Nanobody variants against a UBC core domain-containing protein

The target is a eukaryotic UBC core domain-containing protein, possibly a single domain of it.

Target sequence: MLLIFGPDDTPWDGGTFKLTLQFTEDYPNKPPTVRFVSRMFHPNIYADGSICLDILQNQWSPIYDVAAILTSIQSLLCDPNPNSPANSEAARMFSENKREYNRRVREIVEQSWTAD

Starting nanobody, numbered sequentially along the chain: EVQLVESGGGLVQPGGSLRLSCAASGFTFSDHYMYWVRQAPGKGLEWVSEINPGNGKTKYPDSVKGRFTISRDNAKNTLYLQMNSLRPEDTAVYYCAKGDGGVVGGAADYRGQGTLVTVSS

This is the structural model for those sequences.
């Protein structure tokens, strides 16, 4: 089971988020399928846990490894991409009401500890 | 293949101490961030410590800071967690996790059975 920990000095701090990687026979020529199992609230993460991230789609390179994928996901948590909204509520809140966005993220962090 | 085997759990009274061990194999132990995470009964996973492979710097959440100490012995491929001043809320299955590479840490893989720590009067 793969884990991503919420980055320090962000509302995500302390979060422990489960995700899965599913590799196909085309790896590394095509990226693995990456999906959060933990509930997330983020402009670029779909309700089903799939991730709108360019290196998992059209900017994939066979030289990327699992570490590069995980590093990119951590960066995305801190720095949402406004051009790839996957959760319109989170995207609007991020841009228009950052205090409420941060509060919702803290709820998600707490859920990561209490939900199995 | 990567193997992580946790041990050292048990029943301990509040205020007591316990030392957990994690025997690692199947990878270059000294090159990886290592972590302890825990899962309380019916709850999710919570990270409780991190140790940097290069400079040995450690990190802890506020819930355990000052009470828990992570350490490693690269010659023995073993990770440790010293837990002091234990409280009932520290009751959980404790897992060690191998960092999955990135120079900044923050991602890990766990695959052991864990070791149960029960803190109760």
């Amino acid at each position: 089971m793969l884990l991503i920990f919420g980055p320090d000095d962000t509302p995500w701090d302390g979060g422990t988020f489960k995700l899965t990687l599913q590799f196909t026979e085309d790896y590394p020529n095509k990226p693995p399928t990456v999906r959060f199992v933990s509930r997330m609230f983020h402009p670029n993460i779909y309700a089903d846990g799939s991730i709108c991230l360019d290196i998992l789609q059209n900017q994939w390179s066979p030289i990327y490894d699992v570490a590069a994928i995980l590093t990119s996901i951590q960066s995305l948590l801190c720095d949402p991409n406004p051009n790839s909204p996957a959760n319109s509520e989170a995207a609007r809140m991020f841009s228009e009401n950052k205090r409420e966005y941060n509060r919702r993220v803290r709820e998600i962090v707490e859920q990561s500890w209490t939900a199995d | 293949e990567v193997q992580l085997v946790e041990s050292g759990g048990g029943l301990v009274q509040p205020g007591g101490s316990l030392r957990l061990s994690c025997a690692a194999s199947g990878f270059t132990f000294s090159d990886h961030y290592m972590y302890w995470v825990r899962q309380a009964p019916g709850k999710g996973l919570e990270w409780v410590s991190e140790i940097n492979p290069g400079n040995g710097k450690t990190k802890y959440p506020d819930s355990v800071k000052g009470r828990f100490t992570i350490s490693r012995d690269n010659a023995k491929n073993t990770l440790y967690l010293q837990m002091n001043s234990l409280r009932p809320e520290d009751t959980a299955v404790y897992y060690c996790a191998k960092g999955d590479g990135g120079v900044v840490g923050g991602a890990a893989d766990y695959r052991g059975q864990g070791t149960l720590v029960t803190v109760s009067s």

All structures and binding outcomes here are computational predictions, not measurements.

1. Ala108Tyr changes a residue in the nanobody's CDR3 that hydrogen bonds, backbone to backbone, with target Leu3 and rests against target Phe5. The mutation is predicted to impair binding severely compared with the starting design, which remains the current lead. The mutant cannot be placed reliably on the target, perhaps because a ring will not fit where the two backbones run so close.

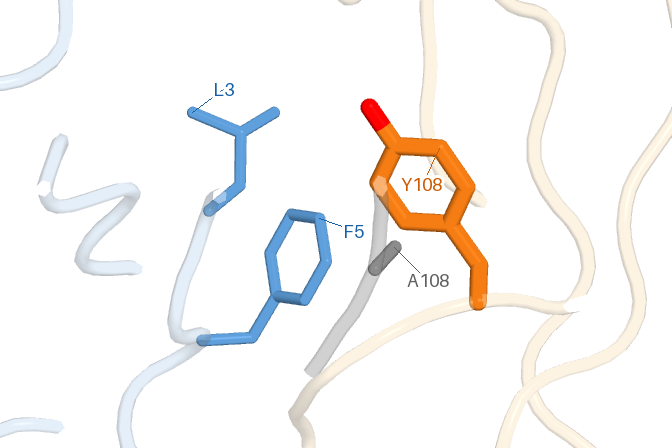
Ala108Tyr beside target Leu3 and Phe5, with the old side chain gray, the new one orange and target residues blue. Only one of the repeated predictions is pictured each time, with dashes for its possible hydrogen bonds; the text counts only contacts that most of the models share.

2. Gly105Ile and Gly106Leu add side chains to adjacent CDR3 glycines. Gly105 only grazes target Gln74, while the Gly106 backbone hydrogen bonds to Gln74 and to the main chain of target Phe5. The pair is predicted to be strongly deleterious. No dependable complex emerges, and either mutation could crowd the interface or restrict the loop.

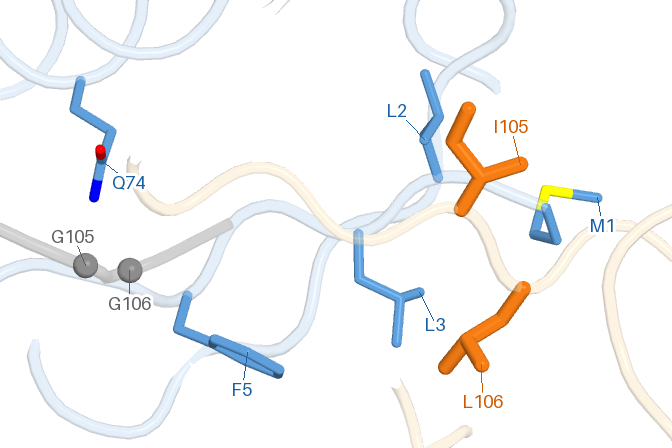
Gly105Ile and Gly106Leu overlaid on the earlier pose, with target Leu3, Phe5 and Gln74.

3. Ala107Leu enlarges a CDR3 residue that sits against target Leu70. Predicted binding is greatly impaired. The binding mode becomes uncertain, so we can only infer that this spot, although hydrophobic, lacks room for leucine.

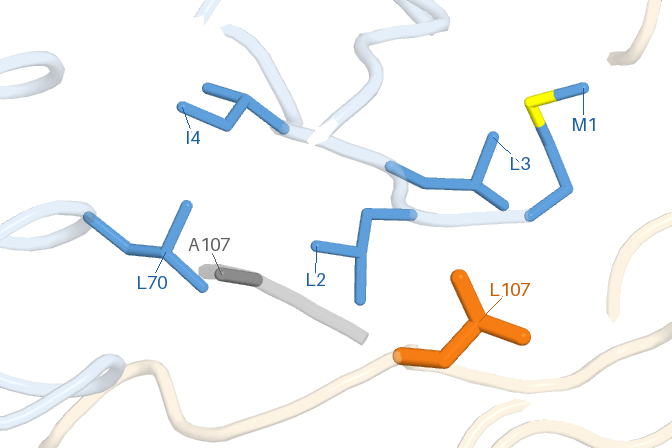
Ala107Leu overlaid on the earlier pose, with target Met1 to Ile4 and Leu70.

4. Tyr35Thr and Tyr110Phe come together. Tyr35 in CDR1 contacts target Phe5, and Tyr110 in CDR3 lies against target Met1 and Leu3, pairing its backbone with that of Met1. This mutant is predicted to impair binding severely, and it has no well-defined placement. Losing the ring at 35 is the bigger chemical change, but the two effects cannot be separated.

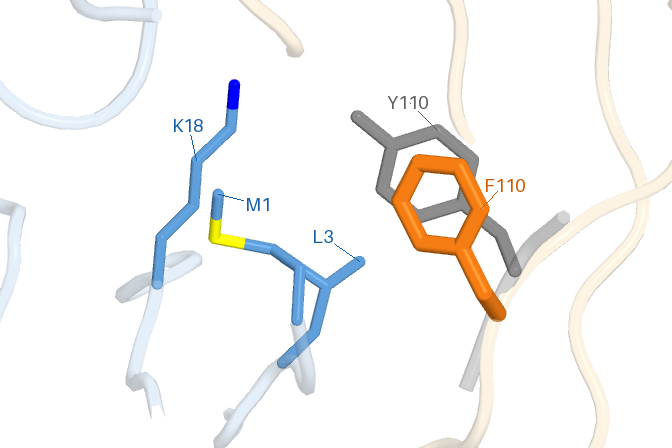
Tyr110Phe with target Met1, Leu3 and Lys18.

5. Gly106Ile alone replaces the glycine whose backbone bonds to target Phe5 and Gln74. It is predicted to be highly deleterious. There is no trustworthy structure to inspect, but a β-branched residue may resist the conformation that glycine adopts here.

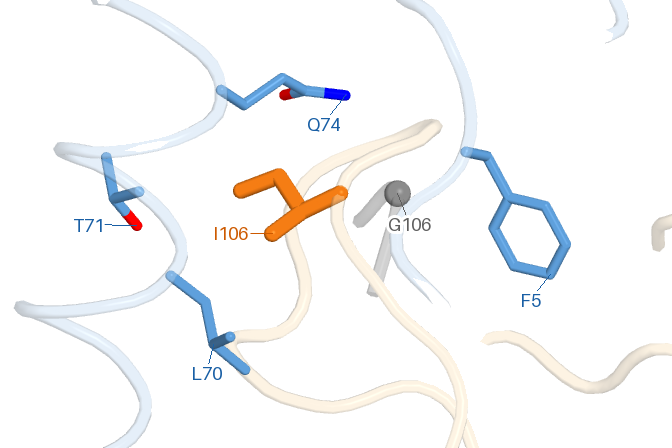
Gly106Ile with target Phe5, Leu70, Thr71 and Gln74.

6. Gly106Leu with Ala107Gly adds bulk beside target Phe5 and Gln74 and removes the methyl group that meets target Leu70. The combination is predicted to impair binding greatly and leaves the docking unresolved. Trimming the neighbor apparently does not make leucine acceptable at 106.

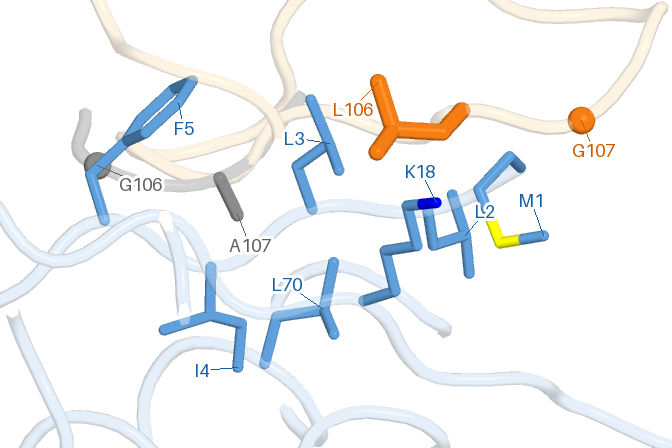
Gly106Leu and Ala107Gly overlaid on the earlier pose, with target Met1 to Phe5 and Leu70.

7. Asp100Glu lengthens a CDR3 side chain that only just reaches target Leu2, Ala67 and Leu70. The mutation is predicted to improve binding, and this mutant becomes the current lead. Glu100 now settles against Leu70, and hydrogen bonds appear from nanobody Gln39 to target Asp116 and from the Gly105 backbone to target Gln74. Since the charge is unchanged, the likely advantage is the extra methylene reaching the hydrophobic face of the target helix.

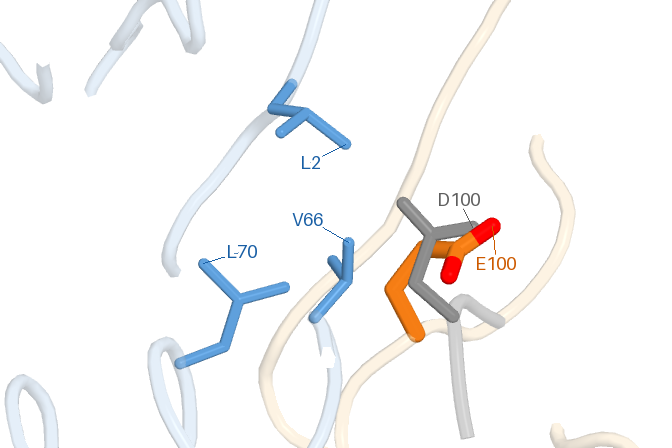
Asp100Glu with target Leu2, Val66 and Leu70.

8. Gly101Lys puts a long, charged side chain on a CDR3 position that skims target Thr71 and Gln74. It is predicted to be roughly neutral and is not kept. Lys101 makes only glancing contact with target Ala67, which may be why it is tolerated. Glu100 gains contact with target Val66, and nanobody Val103 with target Ala67 and Leu70, without evident benefit.

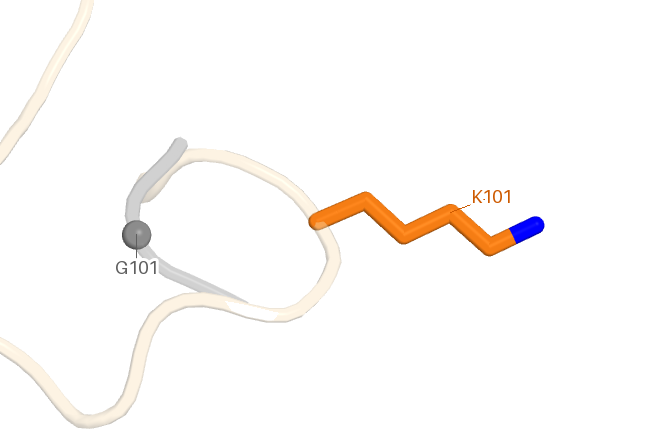
Gly101Lys with the old binder overlaid on the new pose and no target residue near enough to draw.

9. Glu100Ile and Gly101Lys combine that lysine with replacement of the glutamate lying against target Leu70. The pair is predicted to be strongly beneficial, and both mutations pass into the current lead. Ile100 bridges target Leu2 and Leu70, while Lys101 still only brushes Ala67. Val103 again meets Ala67 and Leu70, though Ala107 leaves Leu70 and nanobody Asp109 loses its hold on target Met1 and Leu2. This mutant differs from mutant 8 only at 100, which points to isoleucine as the source of the gain. A nonpolar side chain probably suits the space between two leucines better than a carboxylate, which is costly to desolvate.

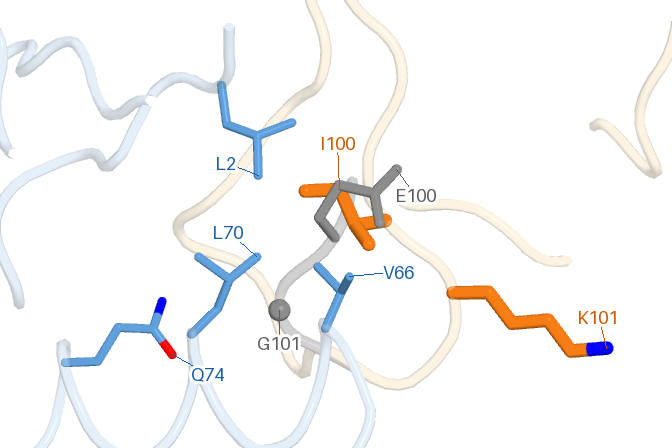
Glu100Ile and Gly101Lys with target Leu2, Val66, Leu70 and Gln74.

10. Gly106Leu alters the glycine that, in the current lead, still pairs with the backbone of target Phe5. Binding is predicted to be severely impaired. Leu106 keeps that bond and leans on target Gln74, but Gly105 loses its bond to Gln74 and Val103 comes away from target Leu70. Accommodating the side chain seems to displace the preceding stretch of loop.

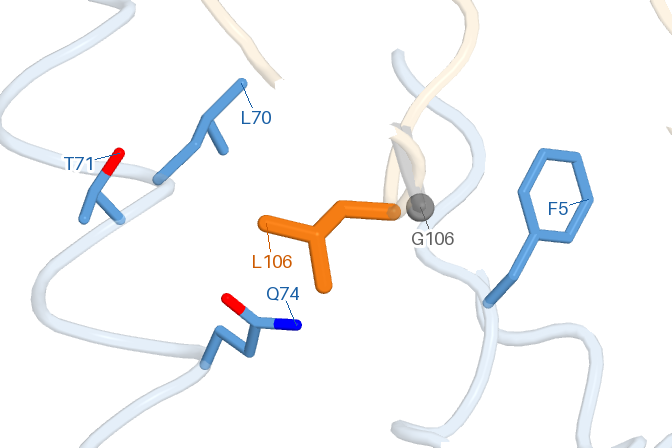
Gly106Leu with target Phe5, Leu70, Thr71 and Gln74.

11. Lys101Trp and Val103Glu replace a lysine at the edge of target Ala67 and a valine covering Ala67 and Leu70. Together they are predicted to be strongly deleterious. Trp101 spreads over target Ala67, Leu70, Thr71 and Gln74, hydrogen bonding to Thr71 and the Ala67 backbone, but Glu103 finds no stable partner and the Gly105 bond to Gln74 disappears. The new contacts apparently do not compensate, and either the bulky ring or the charge replacing valine could be responsible.

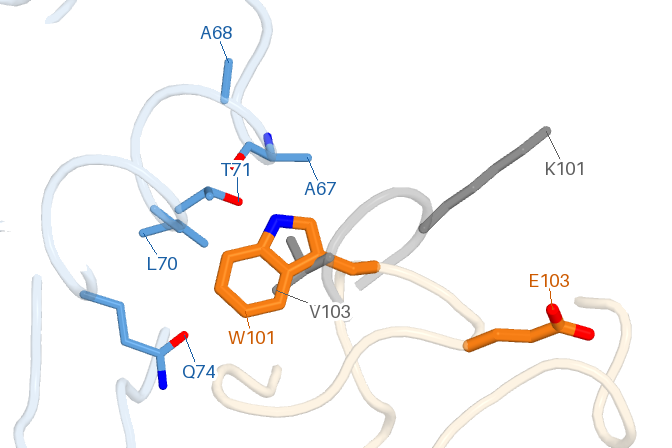
Lys101Trp and Val103Glu with target Ala67, Leu70, Thr71 and Gln74.

12. Gly106Gln and Asp109Ser change the backbone partner of target Phe5 and an aspartate in marginal contact with target Leu2. They are predicted to impair binding greatly. The Gln106 backbone bonds to Phe5 and Gln74, Ser109 stays peripheral, and Tyr110 regains target Met1 and Leu3, but Ile100 parts from Leu2. That loss may matter, although it cannot be assigned to either mutation.

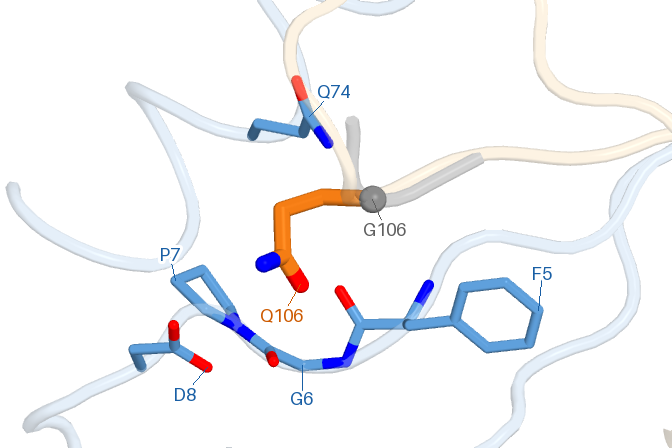
Gly106Gln with target Phe5 to Asp8 and Gln74.

13. Ala108Pro and Asp109Leu alter the alanine paired with target Leu3 and its neighbor near target Leu2. The predicted effect is highly deleterious, and no convincing bound arrangement is found. Proline has no amide hydrogen and could disrupt the backbone pairing, though the leucine may also contribute.

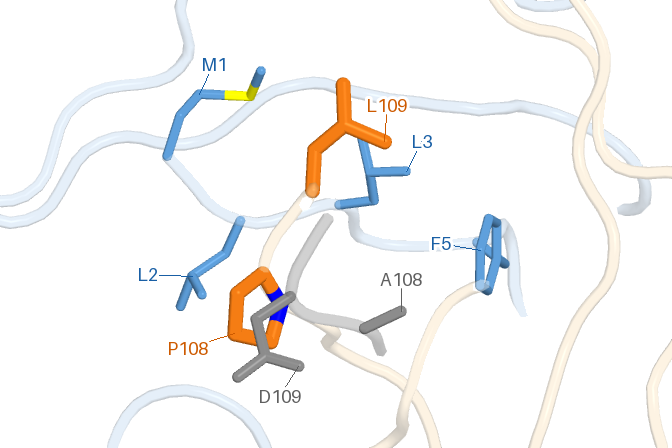
Ala108Pro and Asp109Leu overlaid on the earlier pose, with target Met1, Leu2, Leu3 and Phe5.

14. Ala108Glu brings length and charge to the position that bonds to target Leu3 and touches target Phe5. It is predicted to impair binding severely. Glu108 contacts target Leu2 instead, and the loop slips by one residue: Ala107 now pairs with Leu3, Gly105 pairs with Phe5, and Val104 bonds to target Gln74. The shift suggests that the alanine's site cannot accept glutamate.

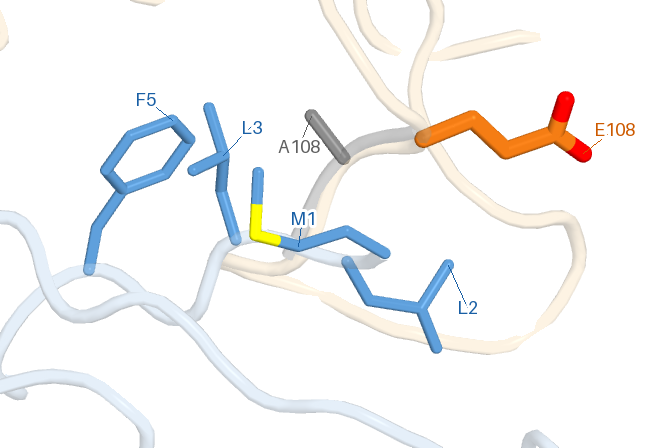
Ala108Glu with target Met1, Leu2, Leu3 and Phe5.

15. Tyr35Ile and Tyr110Pro replace the ring against target Phe5 and a tyrosine with no persistent target contact in the current lead. The mutations are predicted to be deleterious, though less so than Ala108Glu. Ile35 still meets Phe5, Pro110 reaches target Leu3 and Asp109 gains target Leu2, so the contacts do not explain the decline.

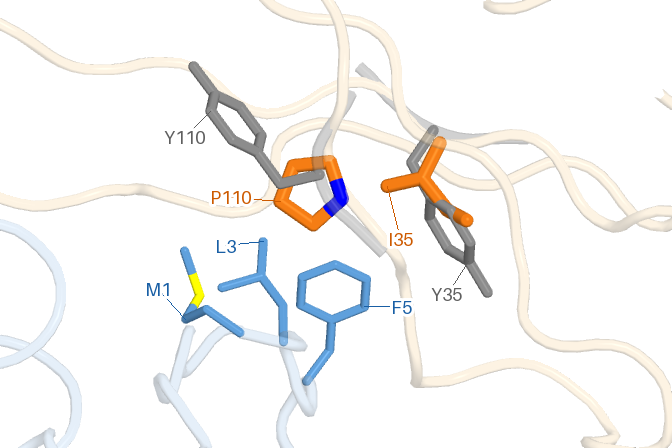
Tyr35Ile and Tyr110Pro with target Met1, Leu3 and Phe5.

16. Tyr35Ile and Val103Pro pair the same change beside target Phe5 with replacement of the valine on target Ala67 and Leu70. Predicted binding is greatly impaired. Ile35 retains Phe5, but Pro103 lifts off the target and Gly105 loses target Gln74, even as Ile100 and Ala107 gain contacts on the helix. Nanobody Trp47 and Lys59 also loosen from target Gly14 and Asp8, respectively. Proline may reshape the loop, but its effect is not isolated.

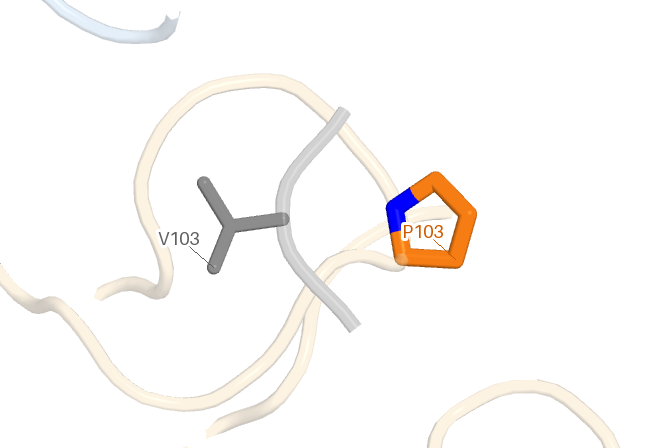
Val103Pro with the old binder overlaid on the new pose and no target residue near enough to draw.

17. Ala108Tyr is now made in the current lead, where the alanine retains its contacts with target Leu3 and Phe5. It is again predicted to be strongly deleterious, with no reliable placement. Having Ile100 and Lys101 in the loop does not seem to create room for a ring here.

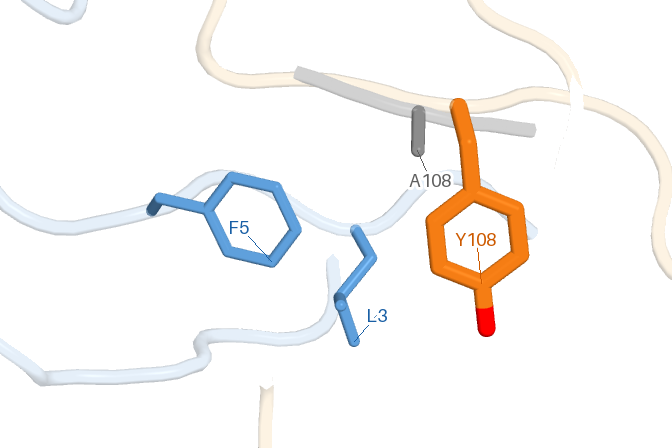
Ala108Tyr with target Leu3 and Phe5.

18. Gly106Tyr and Ala108Arg put large side chains on the residues paired with target Phe5 and Leu3. This mutant is predicted to impair binding severely. Its position on the target is uncertain, but crowding would agree with the single mutations at both sites.

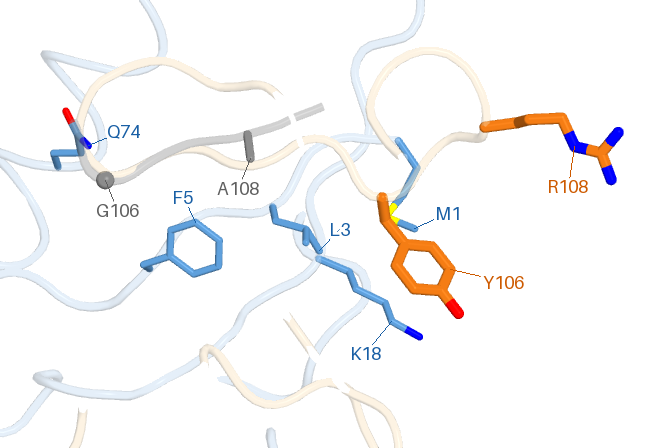
Gly106Tyr and Ala108Arg overlaid on the earlier pose, with target Leu3, Phe5 and Gln74.

19. Tyr35Phe removes the hydroxyl from the ring that contacts target Phe5. The mutation is predicted to be about neutral, so the current lead stands. Phe35 keeps the contact, suggesting that the hydroxyl adds little. Nanobody Leu45 loses touch with target Lys18 at no clear cost.

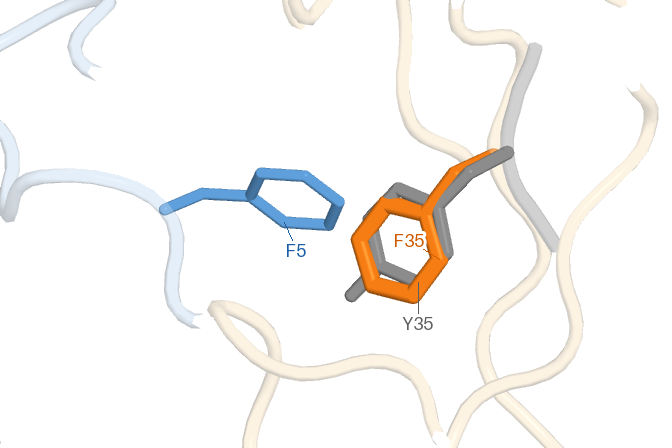
Tyr35Phe with target Phe5.

The best design overall is mutant 9, which carries Asp100Ile and Gly101Lys relative to the start. It is predicted to bind much better than the starting nanobody, and its interface is modelled with confidence.

Final sequence: EVQLVESGGGLVQPGGSLRLSCAASGFTFSDHYMYWVRQAPGKGLEWVSEINPGNGKTKYPDSVKGRFTISRDNAKNTLYLQMNSLRPEDTAVYYCAKGIKGVVGGAADYRGQGTLVTVSS

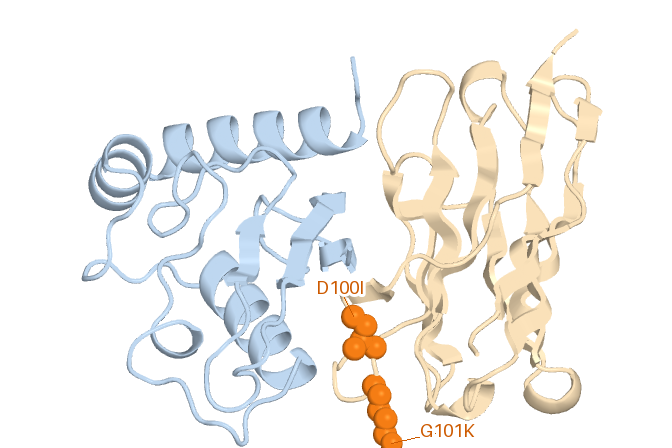
The final complex, with the target pale blue, the nanobody pale orange and side chains that differ from the start as orange spheres.

The predictions favor a binder whose CDR3 lays its backbone along the target strand containing Leu3 and Phe5. Gly106 and Ala108 make that pairing, while the Gly105 backbone holds target Gln74. Small residues suit this stretch: every mutant that enlarges a residue from 105 to 108 has much poorer predicted binding. Nonpolar bulk is favored instead at 100, where isoleucine spans target Leu2 and Leu70 and outperforms the acidic residues. Val103 extends that hydrophobic contact over target Ala67 and Leu70, and lysine is tolerated at 101.

Outside CDR3, the modelled interface surrounds target Phe5 with nanobody Val37, Trp47 and an aromatic residue at 35, where tyrosine and phenylalanine serve about equally. Framework Leu45 meets target Leu3 and Lys18, while Lys43, Gly44 and Glu46 engage the target around Trp113 and Thr114. Lys59 in CDR2 supplies the positive charge for a salt bridge to target Asp8. The predictions also argue against removing the ring at 35 or placing glutamate or proline at 103, although those mutations appear only in combination with others. Above all, they disfavor adding contacts at the expense of the loop's close fit along the target's strand and helix.